Scientist: How does a small helical protein cover a surface where greasy side chains lie next to charged ones, without burying a charge unpaired? The target is a NusA N-terminal domain-containing protein from Coprobacillaceae.

Target: MASNRKFMSALNALCEEKGIEKDVFLEMLKESIAKAYKKNYMVPEANVRVEINEKTGKIRLFEIRTVVDDLEDEDLEVSLDEAHDINPNYQVGDIVETESDVD

Starting 67-residue minibinder: SEEEMERVAEELLRLAEEESNPERRIVLEALLDAHRQMMELFRDDPEKQDRIAELFRAMIEDFREEN

Modelled complex:
């Protein structure tokens, strides 16, 4: 997405000139991206955290799941065995973040 | 103005409905949602409404140029 830098530069300039708080706008945009991602790839109840690089406009998305011993919903939960592949100290009830390969 | 913001929202909706690439559609849906939130936040501020519409139109043009 080569044009993201041009977009981010324009966004920064316009927010500064027009009194729109850039941080407020970016947080709103992150929320909106998370909503759209869950609608298309997960469920609305899922937890997703989004980061936007302010210079390049690159979007990074992290799926947030709870460790359980009896997996019922892969969008909300991760099994203890799978969590132990990431970090053997994870316990049932812990929160795990994994980066999505969305771009 | 509210009219300008509504036109931008309509364009974003149309683009999202027409977009076949799921990743690009996610971006368009996010822009539509963000634009709608800005419409509500600045409902009583016509000058910011015009600037917001200008911002989102620029983002739409940038989105189109990626292809």
């Amino acid at each position: 997405m080569a044009s993201n830098r041009k977009f981010m530069s324009a966004l920064n300039a316009l927010c500064e000139e027009k009194g729109i708080e850039k941080d407020v706008f970016l947080e709103m945009l992150k929320e909106s991206i998370a909503k759209a991602y869950k609608k298309n790839y997960m469920v609305p109840e899922a937890n997703v955290r989004v980061e936007i690089n302010e210079k390049t406009g690159k979007i990074r998305l992290f799926e947030i799941r709870t460790v359980v011993d009896d997996l019922e919903d892969e969008d909300l939960e991760v099994s203890l065995d799978e969590a132990h592949d990431i970090n053997p100290n994870y316990q049932v009830g812990d929160i795990v973040e994994t980066e999505s390969d969305v771009d | 103005s509210e009219e300008e913001m509504e036109r931008v929202a309509e364009e974003l909706l149309r683009l999202a409905e027409e977009e076949s690439n799921p990743e690009r559609r996610i971006v368009l849906e996010a822009l539509l949602d963000a634009h709608r939130q800005m419409m509500e936040l600045f409902r009583d501020d016509p000058e910011k409404q015009d600037r917001i519409a200008e911002l989102f139109r620029a983002m739409i043009e940038d989105f189109r140029e990626e292809n």

Colleague: All structures and binding effects here are computed predictions, not measurements. Each mutant is compared with the parent, the best design so far.

Scientist: What do Glu29Asp in the binder's second helix and Met59Ile in its third do?

Colleague: The mutant is level with the parent by the score, so neither is kept. The shorter Asp29 holds the salt bridge to target Lys39 but loses a hydrogen bond to target Asn40. Ile59, like methionine, lies against target Phe7 and Phe25.

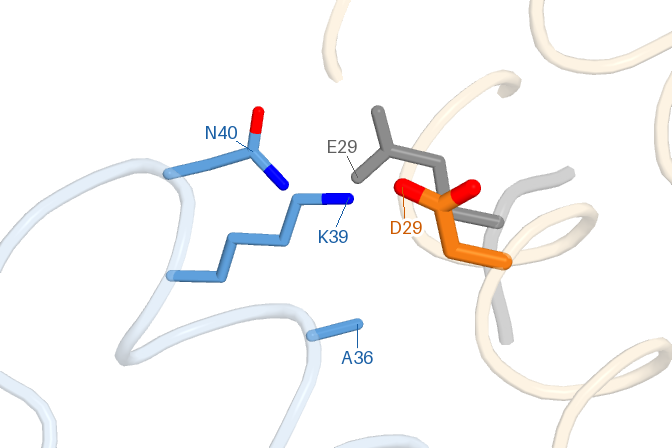
Glu29Asp near target Ala36, Lys39 and Asn40, with the old side chain gray, the new one orange and target residues blue. Here and below, any dashes link polar atoms that lie close in one sampled model; the discussion ignores those that don't recur across predictions.

Scientist: And Glu66Gln, in the binder's tail?

Colleague: It ties by the score, and the parent stays. Glutamate hydrogen-bonds to target Ser3, while glutamine only grazes the target's N-terminus, so that bond seems dispensable.

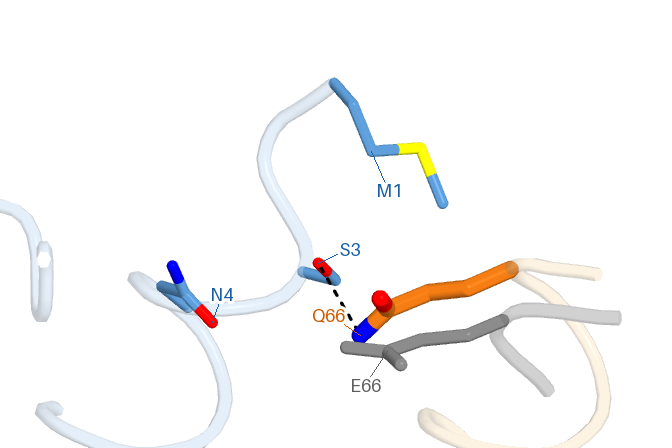
Glu66Gln near target Met1, Ser3 and Asn4.

Scientist: What about Asp33Ser in helix two with Lys48Tyr in helix three?

Colleague: That mutant is inferior by the score and is dropped. It has no reliably predicted placement on the target. The parent's Asp33 bonds to target Ser32 and Lys35, whereas Lys48 hardly reaches the target. Losing the acid is a plausible cause, but the substitutions aren't separated.

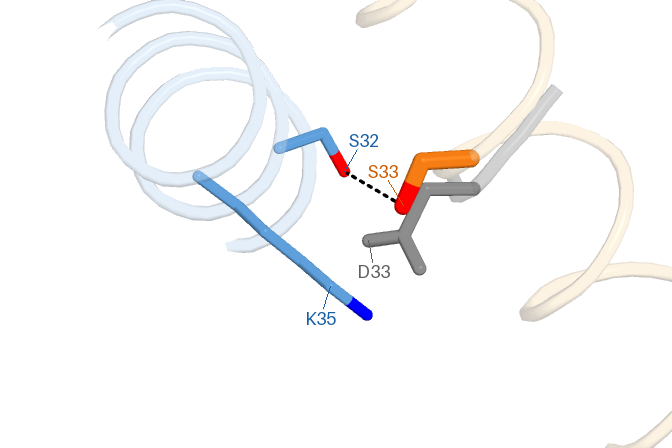
Asp33Ser with target Ser32 and Lys35.

Scientist: Suppose helix two takes Ala34Arg and Met38Gln, and the tail Glu66Pro?

Colleague: The score is about unchanged, and none is adopted. Alanine offers just a backbone hydrogen bond to target Ser32; Arg34 bonds to that serine and also reaches target Met28 and Leu29. Residue 38 leaves target Phe25 and Met28 for Lys18, and Pro66 has no lasting contact. The binder shifts and sheds other contacts, perhaps cancelling any gain.

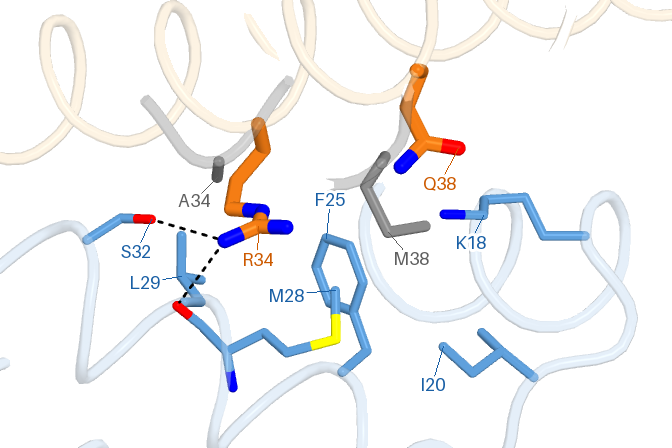
Ala34Arg and Met38Gln among target Lys18, Phe25, Met28, Leu29 and Ser32.

Scientist: How about Ala34Phe, Leu55Gln in helix three, and Glu66His?

Colleague: This mutant is far superior by the score and becomes the parent. Phe34 keeps the backbone bond and spreads over target Leu11, Phe25, Met28 and Leu29, a greasy patch suited to an aromatic ring. Residue 55 gives up target Leu11 and Phe25 to lie by Ala13 and Leu14, and His66 makes no stable contact. The binder shifts, bringing its Pro22 to target Tyr41 and its Arg25 to target Asn40. The ring is an attractive explanation, though the three arrive together.

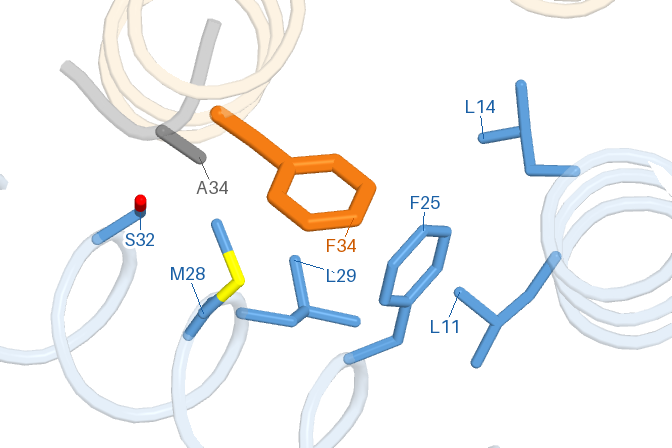
Ala34Phe among target Leu11, Phe25, Met28, Leu29 and Ser32.

Scientist: What comes of Ile26Thr, in helix two, with Met59Trp?

Colleague: The pair is superior by the score and carries forward. Thr26 stays against target Ala36 and Tyr37, giving up contact with Tyr41 but hydrogen-bonding to Asn40. Trp59 sets a broader surface against target Phe7 and Ala10, which methionine also touches. Either could be responsible.

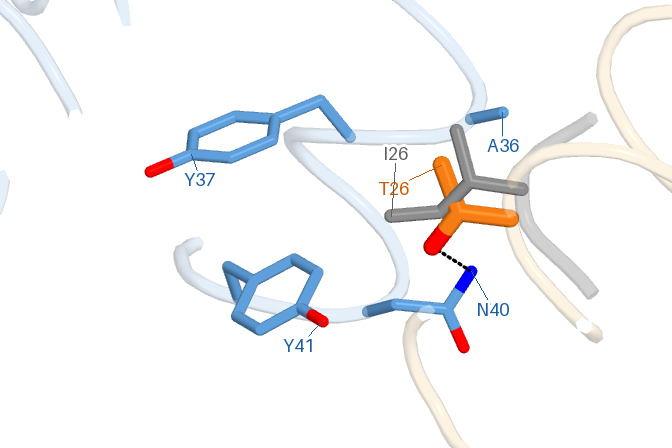
Ile26Thr beside target Ala36, Tyr37, Asn40 and Tyr41.

Scientist: And Phe34Ile alone?

Colleague: It is far inferior by the score, so phenylalanine stays. Ile34 still touches target Met28 and Leu29, and reaches Phe25, but the backbone bond to Ser32 goes. Binder Gln37 and Met38 also lose interactions with target Met28. I infer that the site needs the ring's size and shape as well as hydrophobicity.

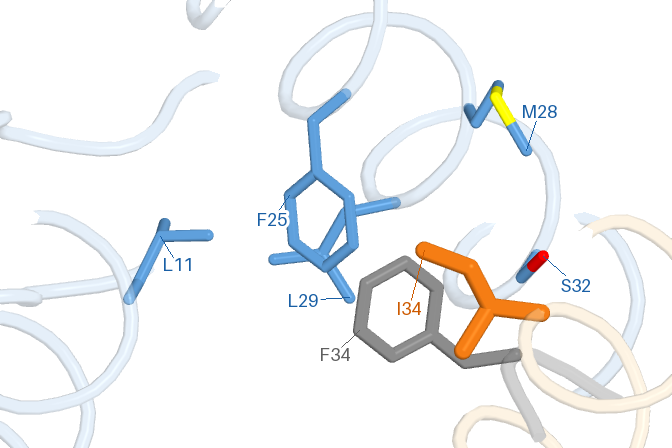
Phe34Ile among target Leu11, Phe25, Met28, Leu29 and Ser32.

Scientist: What does Arg25Phe do, early in the binder's second helix?

Colleague: By the score it is inferior, and arginine is retained. Arginine hydrogen-bonds to target Asn40, which the ring merely brushes. Binder Pro22 and Glu23 also lose hold of target Tyr41, so this end may sit less snugly.

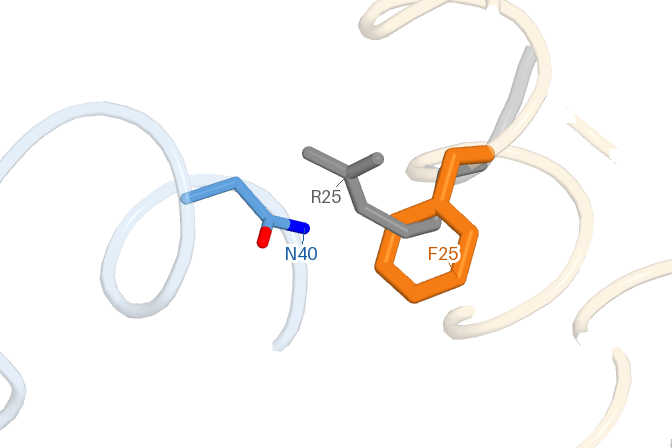
Arg25Phe beside target Asn40.

Scientist: And Gln55Ile?

Colleague: Superior by the score, it joins the parent. Glutamine rests against target Ala10, and isoleucine adds target Phe7. Binder Phe34 and Phe56 also meet that ring, while Trp59 trades target Ala10 for a hydrogen bond to Asn4. A nonpolar side chain probably completes a cluster around target Phe7.

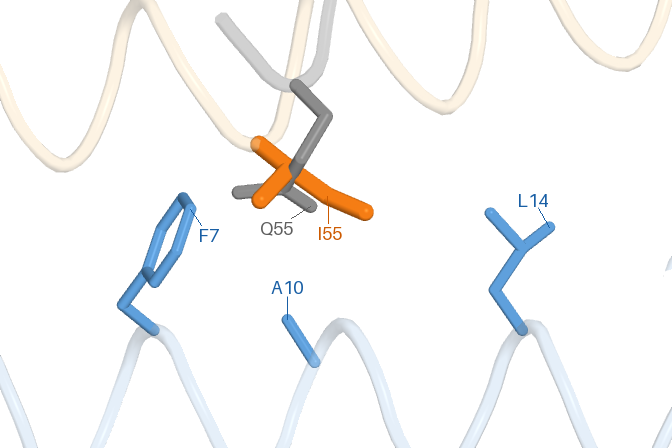
Gln55Ile near target Phe7, Ala10 and Leu14.

Scientist: What happens with Glu29Arg and Asp33Leu?

Colleague: The mutant is far inferior by the score, and both acids stay. Arg29 puts a positive charge beside target Lys39, replacing a salt bridge and the hydrogen bond to Asn40. Leu33 touches target Ser32, Lys35 and Ala36 but cannot form aspartate's hydrogen bond or salt bridge. The lysines appear to want acidic partners, though I can't divide the blame.

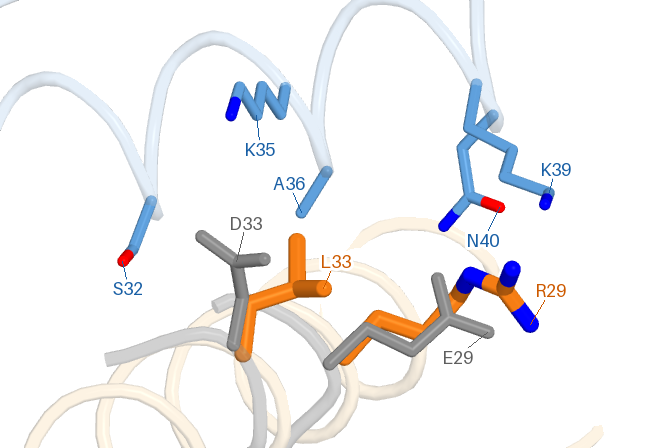
Glu29Arg and Asp33Leu facing target Ser32, Lys35, Lys39 and Asn40.

Scientist: How does Gln37Arg fare, further along helix two?

Colleague: It matches the parent by the score and isn't kept. Arginine preserves the contacts with target Met28 and Ser32 and adds a salt bridge to Glu31. Shedding water from the charges may cost as much as pairing them returns.

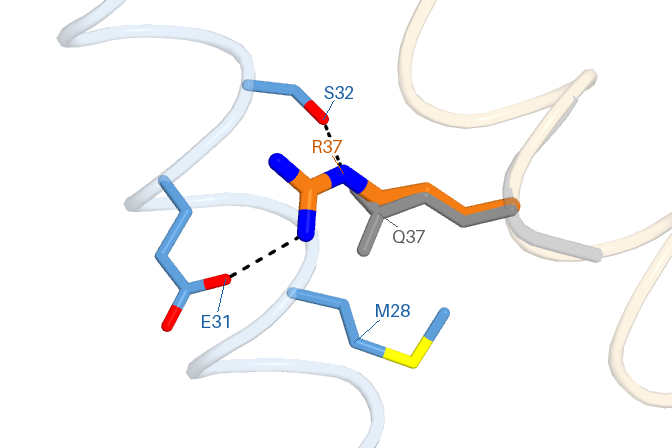
Gln37Arg with target Met28, Glu31 and Ser32.

Scientist: And Pro22Ile with Leu31Phe, both in helix two?

Colleague: Together they are superior by the score and make the new parent. Ile22 touches target Asn40 as well as proline's partner, Tyr41. Phe31 replaces leucine against target Phe7. Binder Glu23 and Arg25 lose their hydrogen bonds to the target, so better nonpolar fit may outweigh those, though neither substitution can claim the credit.

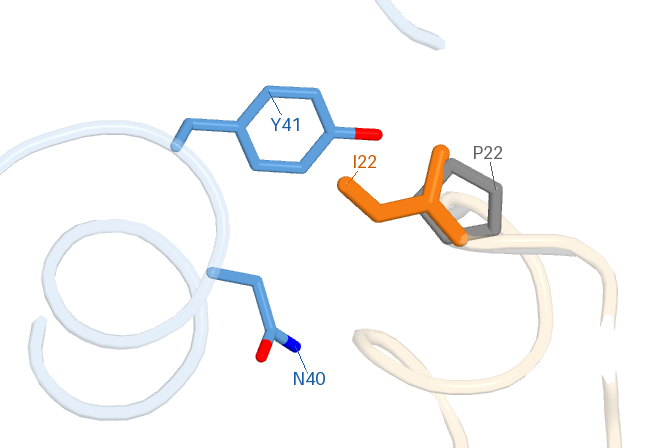
Pro22Ile beside target Asn40 and Tyr41.

Scientist: What about Ile22Leu?

Colleague: The score hardly distinguishes them, so isoleucine remains. Leucine covers the same target Asn40 and Tyr41, and binder Glu23 regains its backbone bond to that tyrosine. Either branching pattern seems to fit.

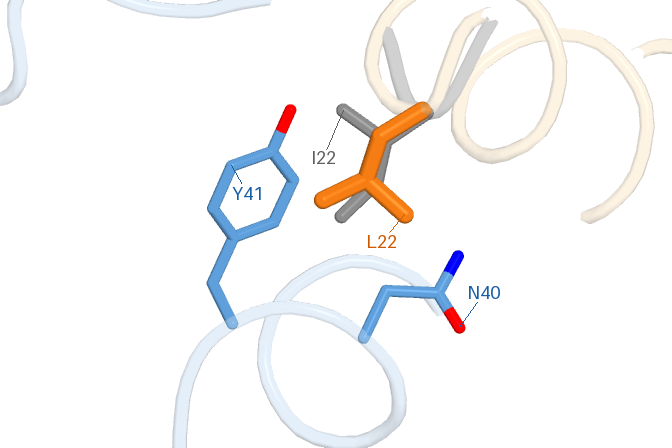
Ile22Leu beside target Asn40 and Tyr41.

Scientist: And Arg51Ala with Glu54Thr, in helix three?

Colleague: They come out even by the score, leaving the parent in place. Residue 51 exchanges a salt bridge to target Glu17 for contact with Leu14, and residue 54 has no persistent partner in either form. That bridge looks replaceable.

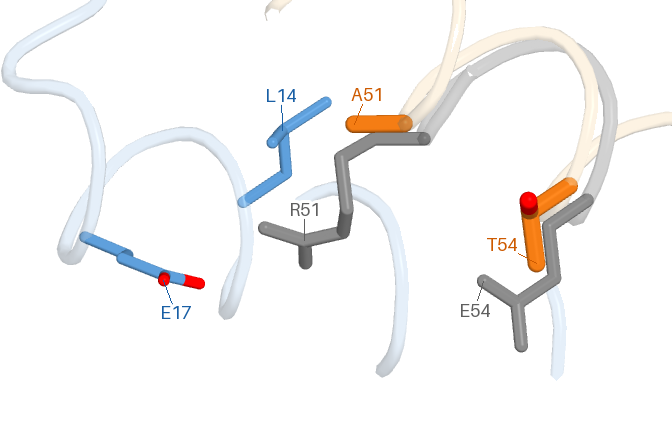
Arg51Ala and Glu54Thr, shown with target Leu14 and Glu17.

Scientist: What if Gln37Arg comes with Leu41Lys, a helical turn away?

Colleague: The mutant is equivalent by the score and isn't adopted. Arg37 again pairs with target Glu31, but lacks glutamine's bond to the backbone of target Met28. Leu41 touches target Ile20 and Met28; lysine instead lies along Val24, Phe25 and Met28, its hydrocarbon stem perhaps standing in for leucine.

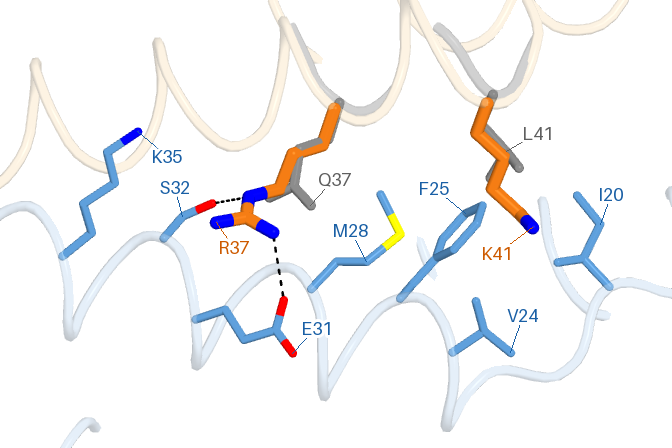
Gln37Arg and Leu41Lys near target Ile20, Val24, Phe25, Met28 and Glu31.

Scientist: And Thr26Ile with Phe34Met?

Colleague: That pair is far inferior by the score and is discarded. Ile26 touches target Asn40 without threonine's hydrogen bond. Met34 keeps target Leu11, Met28 and Leu29 and gains Phe25, but loses Phe7 and the backbone bond to Ser32. This echoes Phe34Ile, though residue 26 may share the blame.

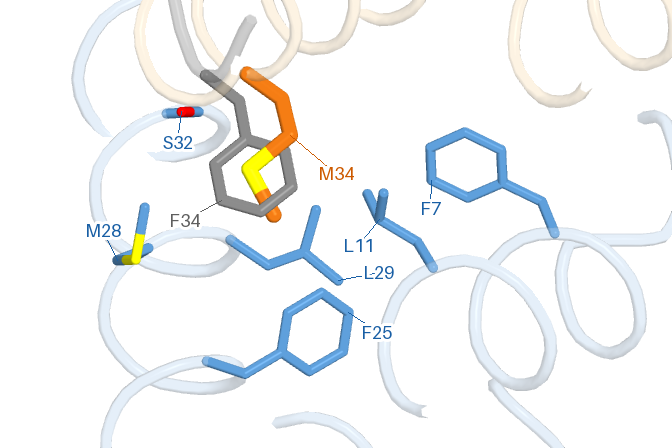
Phe34Met among target Phe7, Leu11, Phe25, Met28, Leu29 and Ser32.

Scientist: Which design is best overall?

Colleague: The parent carrying Pro22Ile, Ile26Thr, Leu31Phe, Ala34Phe, Leu55Ile, Met59Trp and Glu66His. It is far superior to the start by the score, with a confidently predicted interface.

Its sequence: SEEEMERVAEELLRLAEEESNIERRTVLEAFLDFHRQMMELFRDDPEKQDRIAEIFRAWIEDFREHN

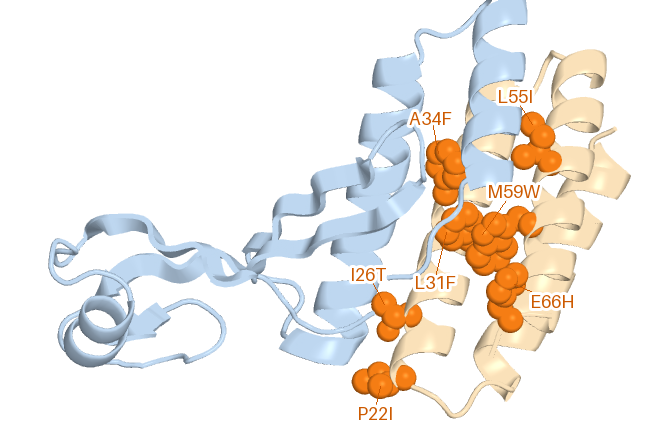
The whole final complex, with the target pale blue, the binder pale orange and side chains that differ from the start as orange spheres.

Scientist: So what does this target want from a binder?

Colleague: The predictions favor a nonpolar center with matched polar groups beside it. Binder Phe34 covers target Phe7, Leu11, Met28 and Leu29, and Ile55 helps surround target Phe7. Phe31 and Trp59 join that cluster, though their individual worth is unresolved.

Along helix two, they favor acids at binder positions 29 and 33, facing target Lys39 and Lys35. Near target Asn40 and Tyr41, they favor isoleucine or leucine at 22, arginine over phenylalanine at 25, and tentatively threonine at 26. Positions 37, 51 and 66 look tolerant, and an extra salt bridge brings no automatic gain in predicted binding. Avoid exchanging the ring at 34 for an aliphatic chain, leaving 55 polar, or stripping the acids and setting a positive charge against the target's lysines.